This site on an archaeal DUF5611 domain-containing protein poses a problem of mixed chemistry. Its helices and strands place tyrosines and aliphatic side chains beside polar and positively charged ones, so a binder must cover greasy surface while satisfying the polar groups it buries. Here the binder is a nanobody, numbered sequentially along its chain.

Target sequence: MREYPIKKNHRIDDEMLHSLMKEIFGNVSREGDFLVSSYGSLDVIRVKFSGKNLLVETSSNNKKELYQETISRYNNFIERATGYSAKERKKLLTKI

Starting nanobody: EVQLVESGGGLVQAGGSLRLSCVASGITLVDGDLAWYRQPPGNERDWVATIYDHLTFYADSVKGRFTVSRDNAKNTLYLQMNSLEPEDTATYYCWDYDNKIWGQGTLVTVSS

A model of the two together, with the target as the first chain:
Amino acid sequence: MREYPIKKNHRIDDEMLHSLMKEIFGNVSREGDFLVSSYGSLDVIRVKFSGKNLLVETSSNNKKELYQETISRYNNFIERATGYSAKERKKLLTKI
Amino acid sequence: EVQLVESGGGLVQAGGSLRLSCVASGITLVDGDLAWYRQPPGNERDWVATIYDHLTFYADSVKGRFTVSRDNAKNTLYLQMNSLEPEDTATYYCWDYDNKIWGQGTLVTVSS
Repeated sequence: MREYPIKKNHRIDDEMLHSLMKEIFGNVSREGDFLVSSYGSLDVIRVKFSGKNLLVETSSNNKKELYQETISRYNNFIERATGYSAKERKKLLTKI
Repeated sequence: EVQLVESGGGLVQAGGSLRLSCVASGITLVDGDLAWYRQPPGNERDWVATIYDHLTFYADSVKGRFTVSRDNAKNTLYLQMNSLEPEDTATYYCWDYDNKIWGQGTLVTVSS
């Protein structure tokens, strides 16, 4: 699992997150505090807010032919949910 | 100089465990798209596992026995191999999809 920082001034609430997951992954359900989707090579994508962060847990399957499409959709989701692109997140993590 | 260096290979009996390491220098593995491949003797290089961000994917032959992980602080990719079988005998390579480089390989031999 991983926590993703949400960009300061990026507005995202529970209903927006639910709608986003349904739009990008094509399905969403609620399990306790988590919103849960599945897509492509990911059987489970579990998401909740954790303070100023987005907590994401995943479980994969073996459908490697869907790998590239799945990663593309996942990156789009995280970028729209947090306001940070994958490149921006990588730069933040490599600065010390 | 940019390189990936595997280590941790060796001789192990069936049912045993090994942990492989792939240390990067000159590049960062943080949030990279990284994989383990293996080449059995006399065969082609086969995909084993991939890690992208925290997402992990496994070939059917190793699922449940192997675990890929990354330590961003150490710039190191790992492969934990449990319940090893003679068919796991191969030279294991790490691969960086973003920078398009291979490691040198580390030999794993599983005896029956």

All structures and binding effects are computed estimates that experiments would have to confirm. Each trial mutates the baseline, the best nanobody so far.

## Trial 1: Positions 33 and 57

Problem: Does D to K at position 33, with F to N at position 57, leave binding intact?

Solution: No, predicted binding is severely impaired. In the baseline, binder D33 hydrogen-bonds to target Y67, and binder F57 rests against target S41, L42, S60 and Y67. The variant has no reliable pose, and either mutation could be responsible.

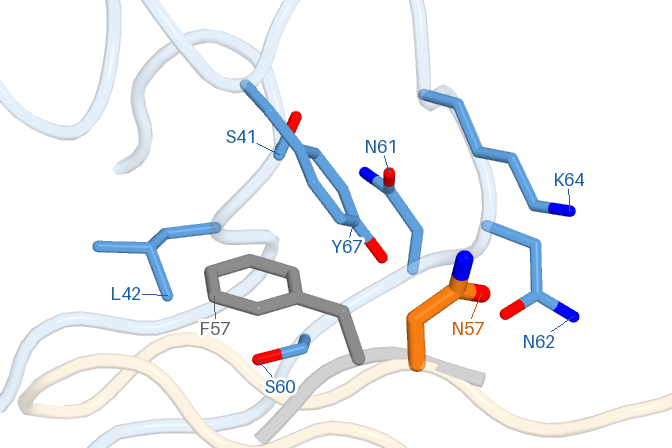
F to N at position 57 near target L42, S60 and Y67, with the old side chain gray, the new one orange and target residues blue. The close-ups each come from a single predicted structure, whose polar contacts are dashed; some don't hold up in repeat predictions, and the text doesn't count them.

## Trial 2: Position 55

Problem: What does L to I at position 55 do to the strength of the complex?

Solution: Nothing notable is predicted, so leucine stays. Both isomers contact target L42, T58 and Y74 from CDR2, suggesting that this patch tolerates different hydrophobic branching.

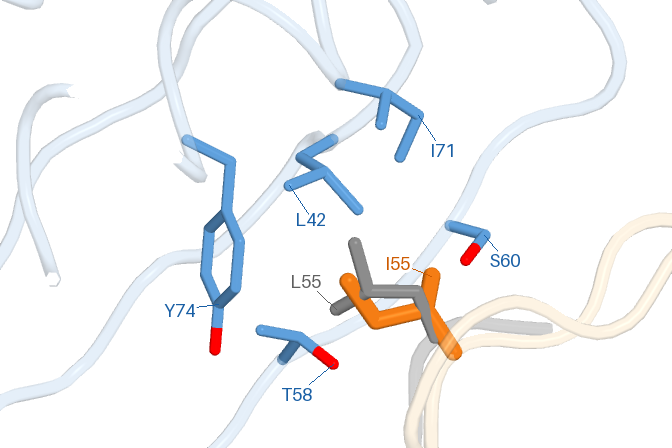
L to I at position 55, beside target L42, T58 and Y74.

## Trial 3: Position 54

Problem: Is the interaction likely to be reinforced by H to Q at position 54?

Solution: Yes, reinforcement is predicted, and this becomes the baseline. In CDR2, histidine contacts target M1, R2 and Y4. Glutamine gives up Y4 but hydrogen-bonds to target Y74 and the backbone of M1 and V56, perhaps because its flexible amide reaches them more easily. Binder D53 also gains a salt bridge to target R89.

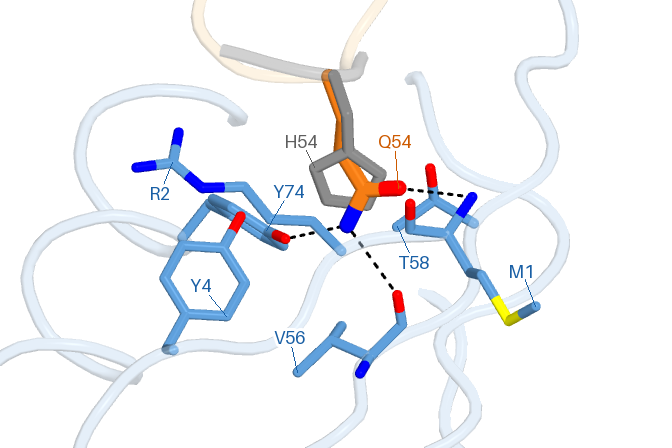
H to Q at position 54, among target M1, Y4, V56 and Y74.

## Trial 4: Position 98

Problem: How would you describe the impact of D to E at position 98?

Solution: Negligible, by prediction, and the baseline stands. The longer CDR3 side chain reaches target K90, whereas aspartate has no steady partner. Competition from water may offset this new salt bridge.

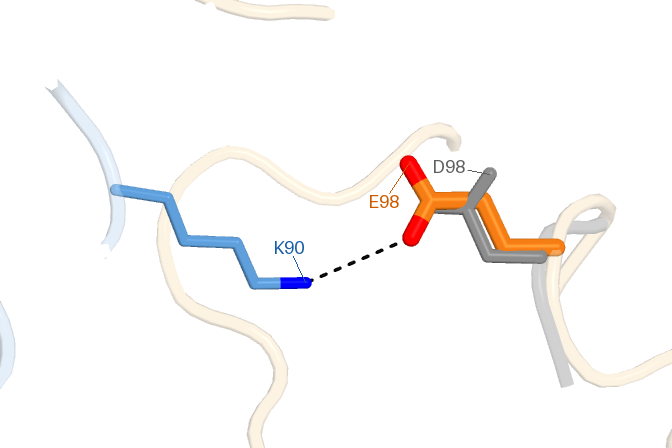
D to E at position 98, near target K90.

## Trial 5: Positions 53 and 57

Problem: Keep, cut or indifferent: D to N at position 53, with F to L at position 57?

Solution: Cut; predicted binding worsens sharply, with no dependable pose. These CDR2 mutations remove both the charge that pairs with target R2 and R89 and the ring lying against target Y67. This trial cannot separate their effects.

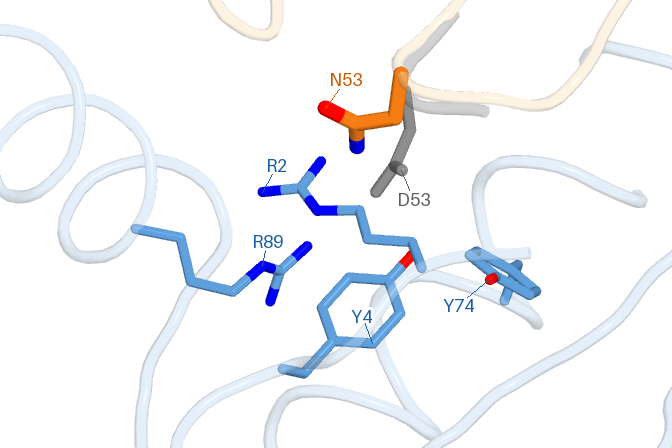
D to N at position 53, overlaid on the earlier pose near target R2, Y4 and R89.

## Trial 6: Position 97

Problem: Does Y to H at position 97 leave binding intact?

Solution: Yes, predicted binding is essentially untouched, and the mutation is not adopted. The CDR3 tyrosine makes no lasting contact and histidine only grazes target Q68, consistent with a peripheral position.

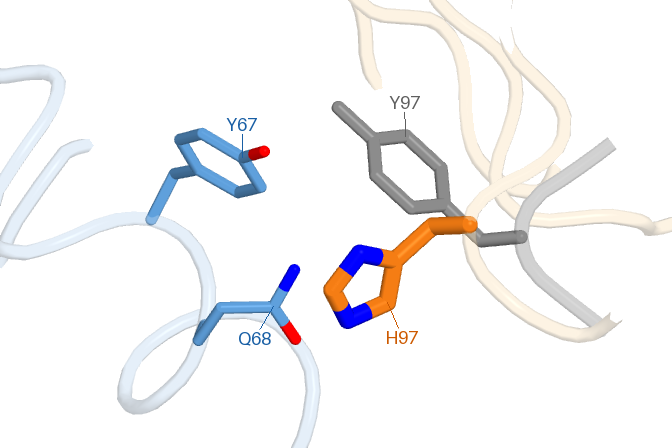
Y to H at position 97, near target Y67 and Q68.

## Trial 7: Positions 31 and 54

Problem: What do D to N at position 31 and Q to H at position 54 do to the complex?

Solution: They are predicted to weaken it greatly, leaving no trustworthy pose. Restoring histidine makes this the starting nanobody with only position 31 changed. That implicates the loss of binder D31, in CDR1, probably because neutral asparagine cannot form its salt bridge to target R2.

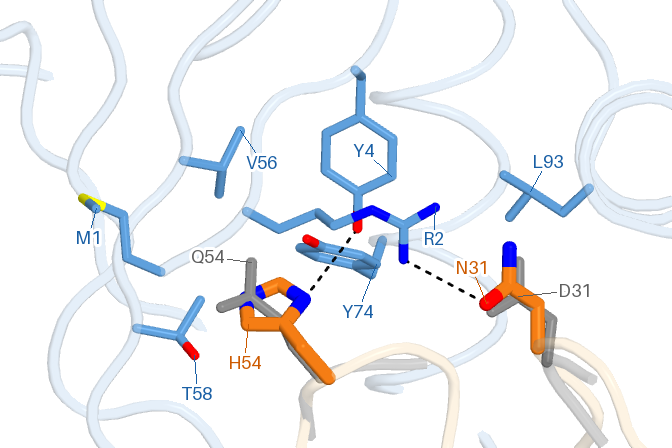
Q to H at position 54 and D to N at position 31, near target R2, Y4 and Y74.

## Trial 8: Position 52

Problem: Is the interaction likely to be reinforced by Y to D at position 52?

Solution: No, it is predicted to be undermined. The CDR2 tyrosine lies against target I71 and N75 and hydrogen-bonds to the latter. Aspartate retains only the I71 contact, and its short, charged side chain probably suits that greasy neighbour poorly.

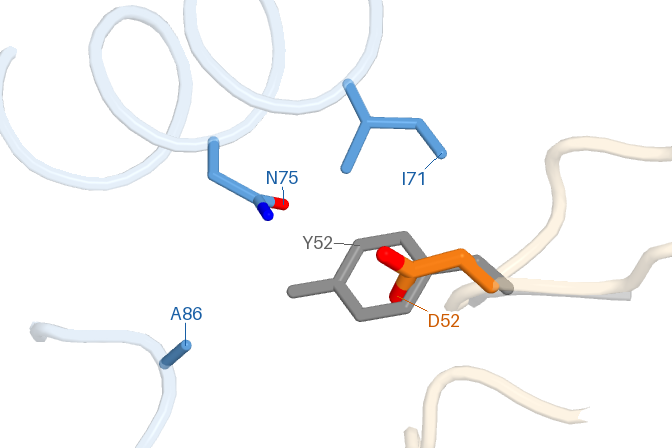
Y to D at position 52, beside target I71 and N75.

## Trial 9: Positions 55 and 58

Problem: What is the impact of L to N at position 55, with Y to V at position 58?

Solution: Strongly negative, by prediction, and no convincing pose emerges. Binder L55 covers target L42, T58 and Y74, while binder Y58 merely brushes target N62. A polar amide on the hydrophobic patch is a plausible cause, but neither mutation is isolated.

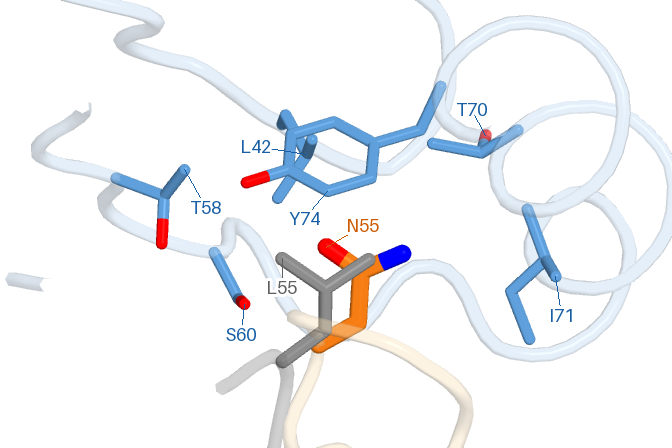
L to N at position 55, overlaid on the earlier pose near target L42, T58 and Y74.

## Trial 10: Positions 53 and 57

Problem: What is the call on D to F at position 53, with F to L at position 57?

Solution: Cut; predicted binding is far worse, and the nanobody cannot be placed reliably. A rigid ring might crowd target R2 and Y4. However, trial 5 shares the leucine at position 57, which raises suspicion of that mutation without proving it responsible.

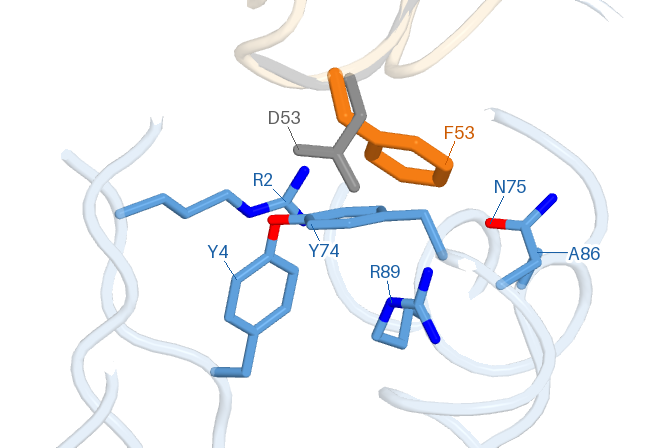
D to F at position 53, overlaid on the earlier pose near target R2, Y4 and Y74.

## Trial 11: Position 53

Problem: Does D to M at position 53 leave binding intact?

Solution: Yes, and it improves predicted binding, giving a new baseline. Methionine trades salt bridges with target R2 and R89, and a hydrogen bond to Y4, for packing against target Y4 and Y74. A flexible, nonpolar chain apparently suits these rings, even though binder Q54 loses its bonds to the target backbone.

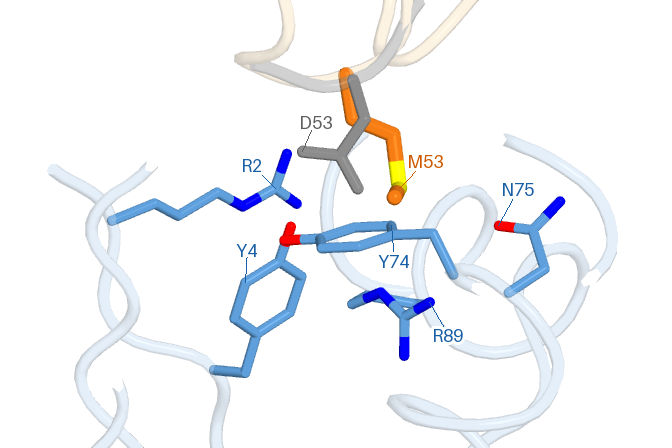
D to M at position 53, among target R2, Y4, Y74 and R89.

## Trial 12: Position 52

Problem: With binder M53 in place, what does Y to D at position 52 do to the complex?

Solution: It greatly weakens predicted binding. The tyrosine facing target I71 and N75 is gone again, and now no credible pose remains. The nanobody may depend on it more without the neighbouring salt bridges.

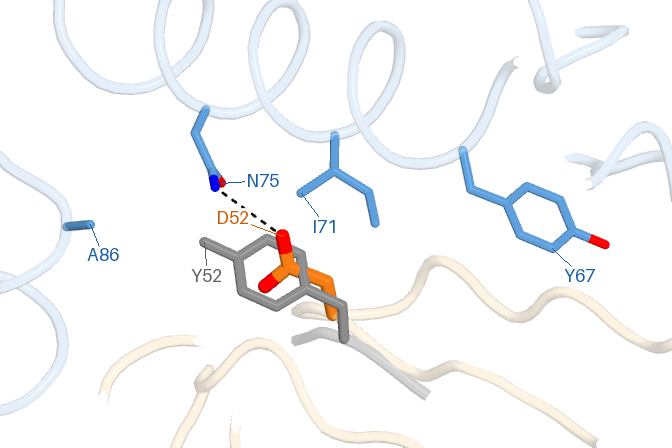
Y to D at position 52, near target Y67, I71 and N75.

## Trial 13: Positions 33 and 97

Problem: Are D to Q at position 33 and Y to H at position 97 likely to reinforce the interaction?

Solution: Yes, reinforcement is predicted, and both enter the baseline. In CDR1, aspartate bonds to target Y67, whereas glutamine bonds to target Q68 and touches I71. Binder T50 takes over hydrogen bonding to target Y67, while binder H97 only skims target Q68. Trial 6 points to glutamine as the contributor, though on an earlier baseline.

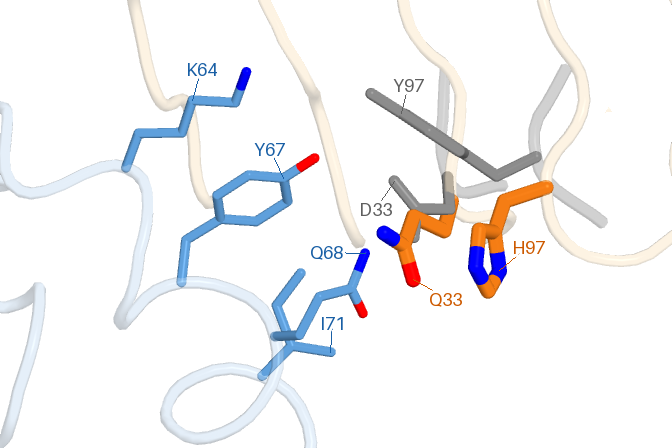
D to Q at position 33 and Y to H at position 97, near target Y67, Q68 and I71.

## Trial 14: Position 57

Problem: How would you describe the impact of F to V at position 57?

Solution: Strongly negative for predicted binding. Phenylalanine spans target S41, L42, S60, Y67 and I71, but valine reaches only Y67. It seems too small to fill this space, and binder T50 loses its hydrogen bond as well.

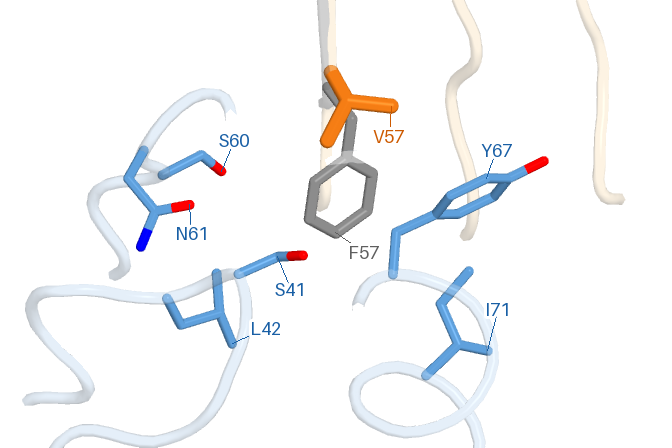
F to V at position 57, among target S41, L42, S60, Y67 and I71.

## Trial 15: Position 50

Problem: Keep, cut or indifferent: T to F at position 50?

Solution: Cut; predicted binding worsens. The new CDR2 ring touches target Y67 and I71 but lacks threonine's hydroxyl for bonding to Y67. Binder F57 loses target I71 and binder M53 loses target Y74, suggesting that the bulk disturbs the fit.

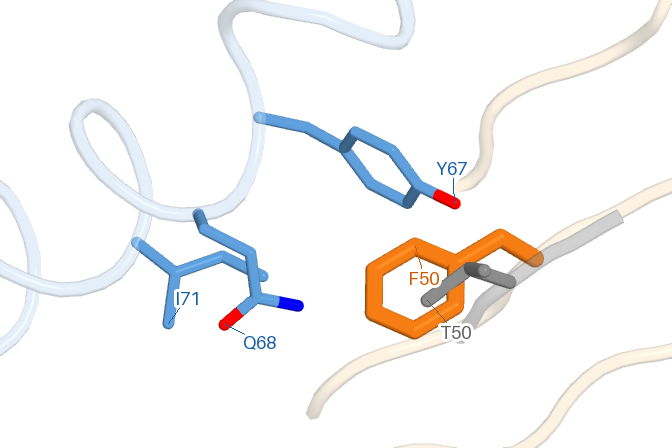
T to F at position 50, beside target Y67 and I71.

## Trial 16: Positions 28 and 31

Problem: Does T to N at position 28, with D to W at position 31, leave binding intact?

Solution: No, predicted binding is severely impaired. In CDR1, position 28 switches from target T94 to K90. Tryptophan contacts target R2 and L93 but forfeits aspartate's salt bridges to R2 and R89. Lost charge would fit trial 7, although either mutation may contribute.

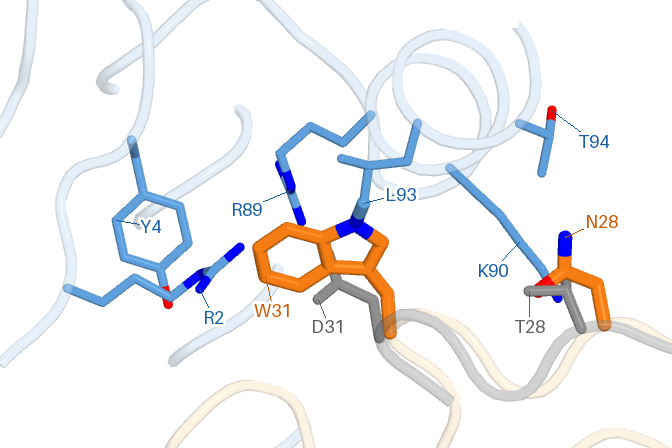
D to W at position 31 and T to N at position 28, near target R2, R89, K90 and T94.

## What the target favors

The best design carries D to Q at position 33, D to M at position 53, H to Q at position 54 and Y to H at position 97. Its predicted binding is far better than the starting nanobody's, with moderate confidence in the modelled interface.

Final nanobody: EVQLVESGGGLVQAGGSLRLSCVASGITLVDGQLAWYRQPPGNERDWVATIYMQLTFYADSVKGRFTVSRDNAKNTLYLQMNSLEPEDTATYYCWDHDNKIWGQGTLVTVSS

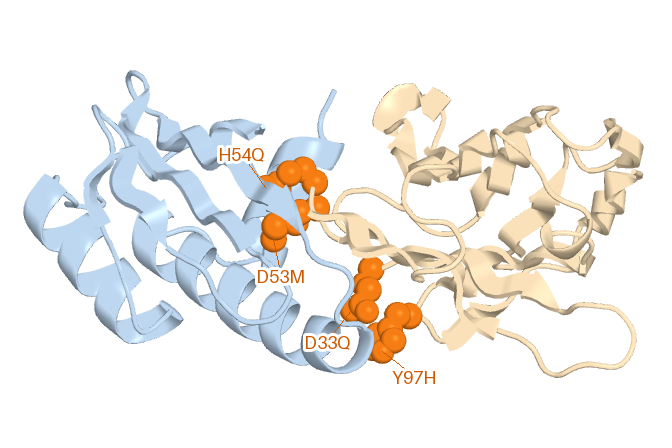
The final complex, with the target pale blue, the binder pale orange and mutated side chains as orange spheres.

The predictions favor an interface carried by CDR2. It needs aromatic rings at binder position 52, against target I71 and N75, and at position 57, between target L42 and Y67. Methionine suits position 53 beside target Y4 and Y74, glutamine at 54 hydrogen-bonds to those tyrosines, and leucine or isoleucine serves at 55.

Around this core, they favor aspartate at binder position 31 for target R2 and R89, a small hydroxyl-bearing residue at 50 for target Y67, and probably glutamine at 33 for target Q68. They argue against shrinking either aromatic anchor, adding bulk at 50 or neutralizing 31. Salt bridges need judging by location: one added at 98 brings no clear predicted gain, and those at 53 are better exchanged for methionine's packing.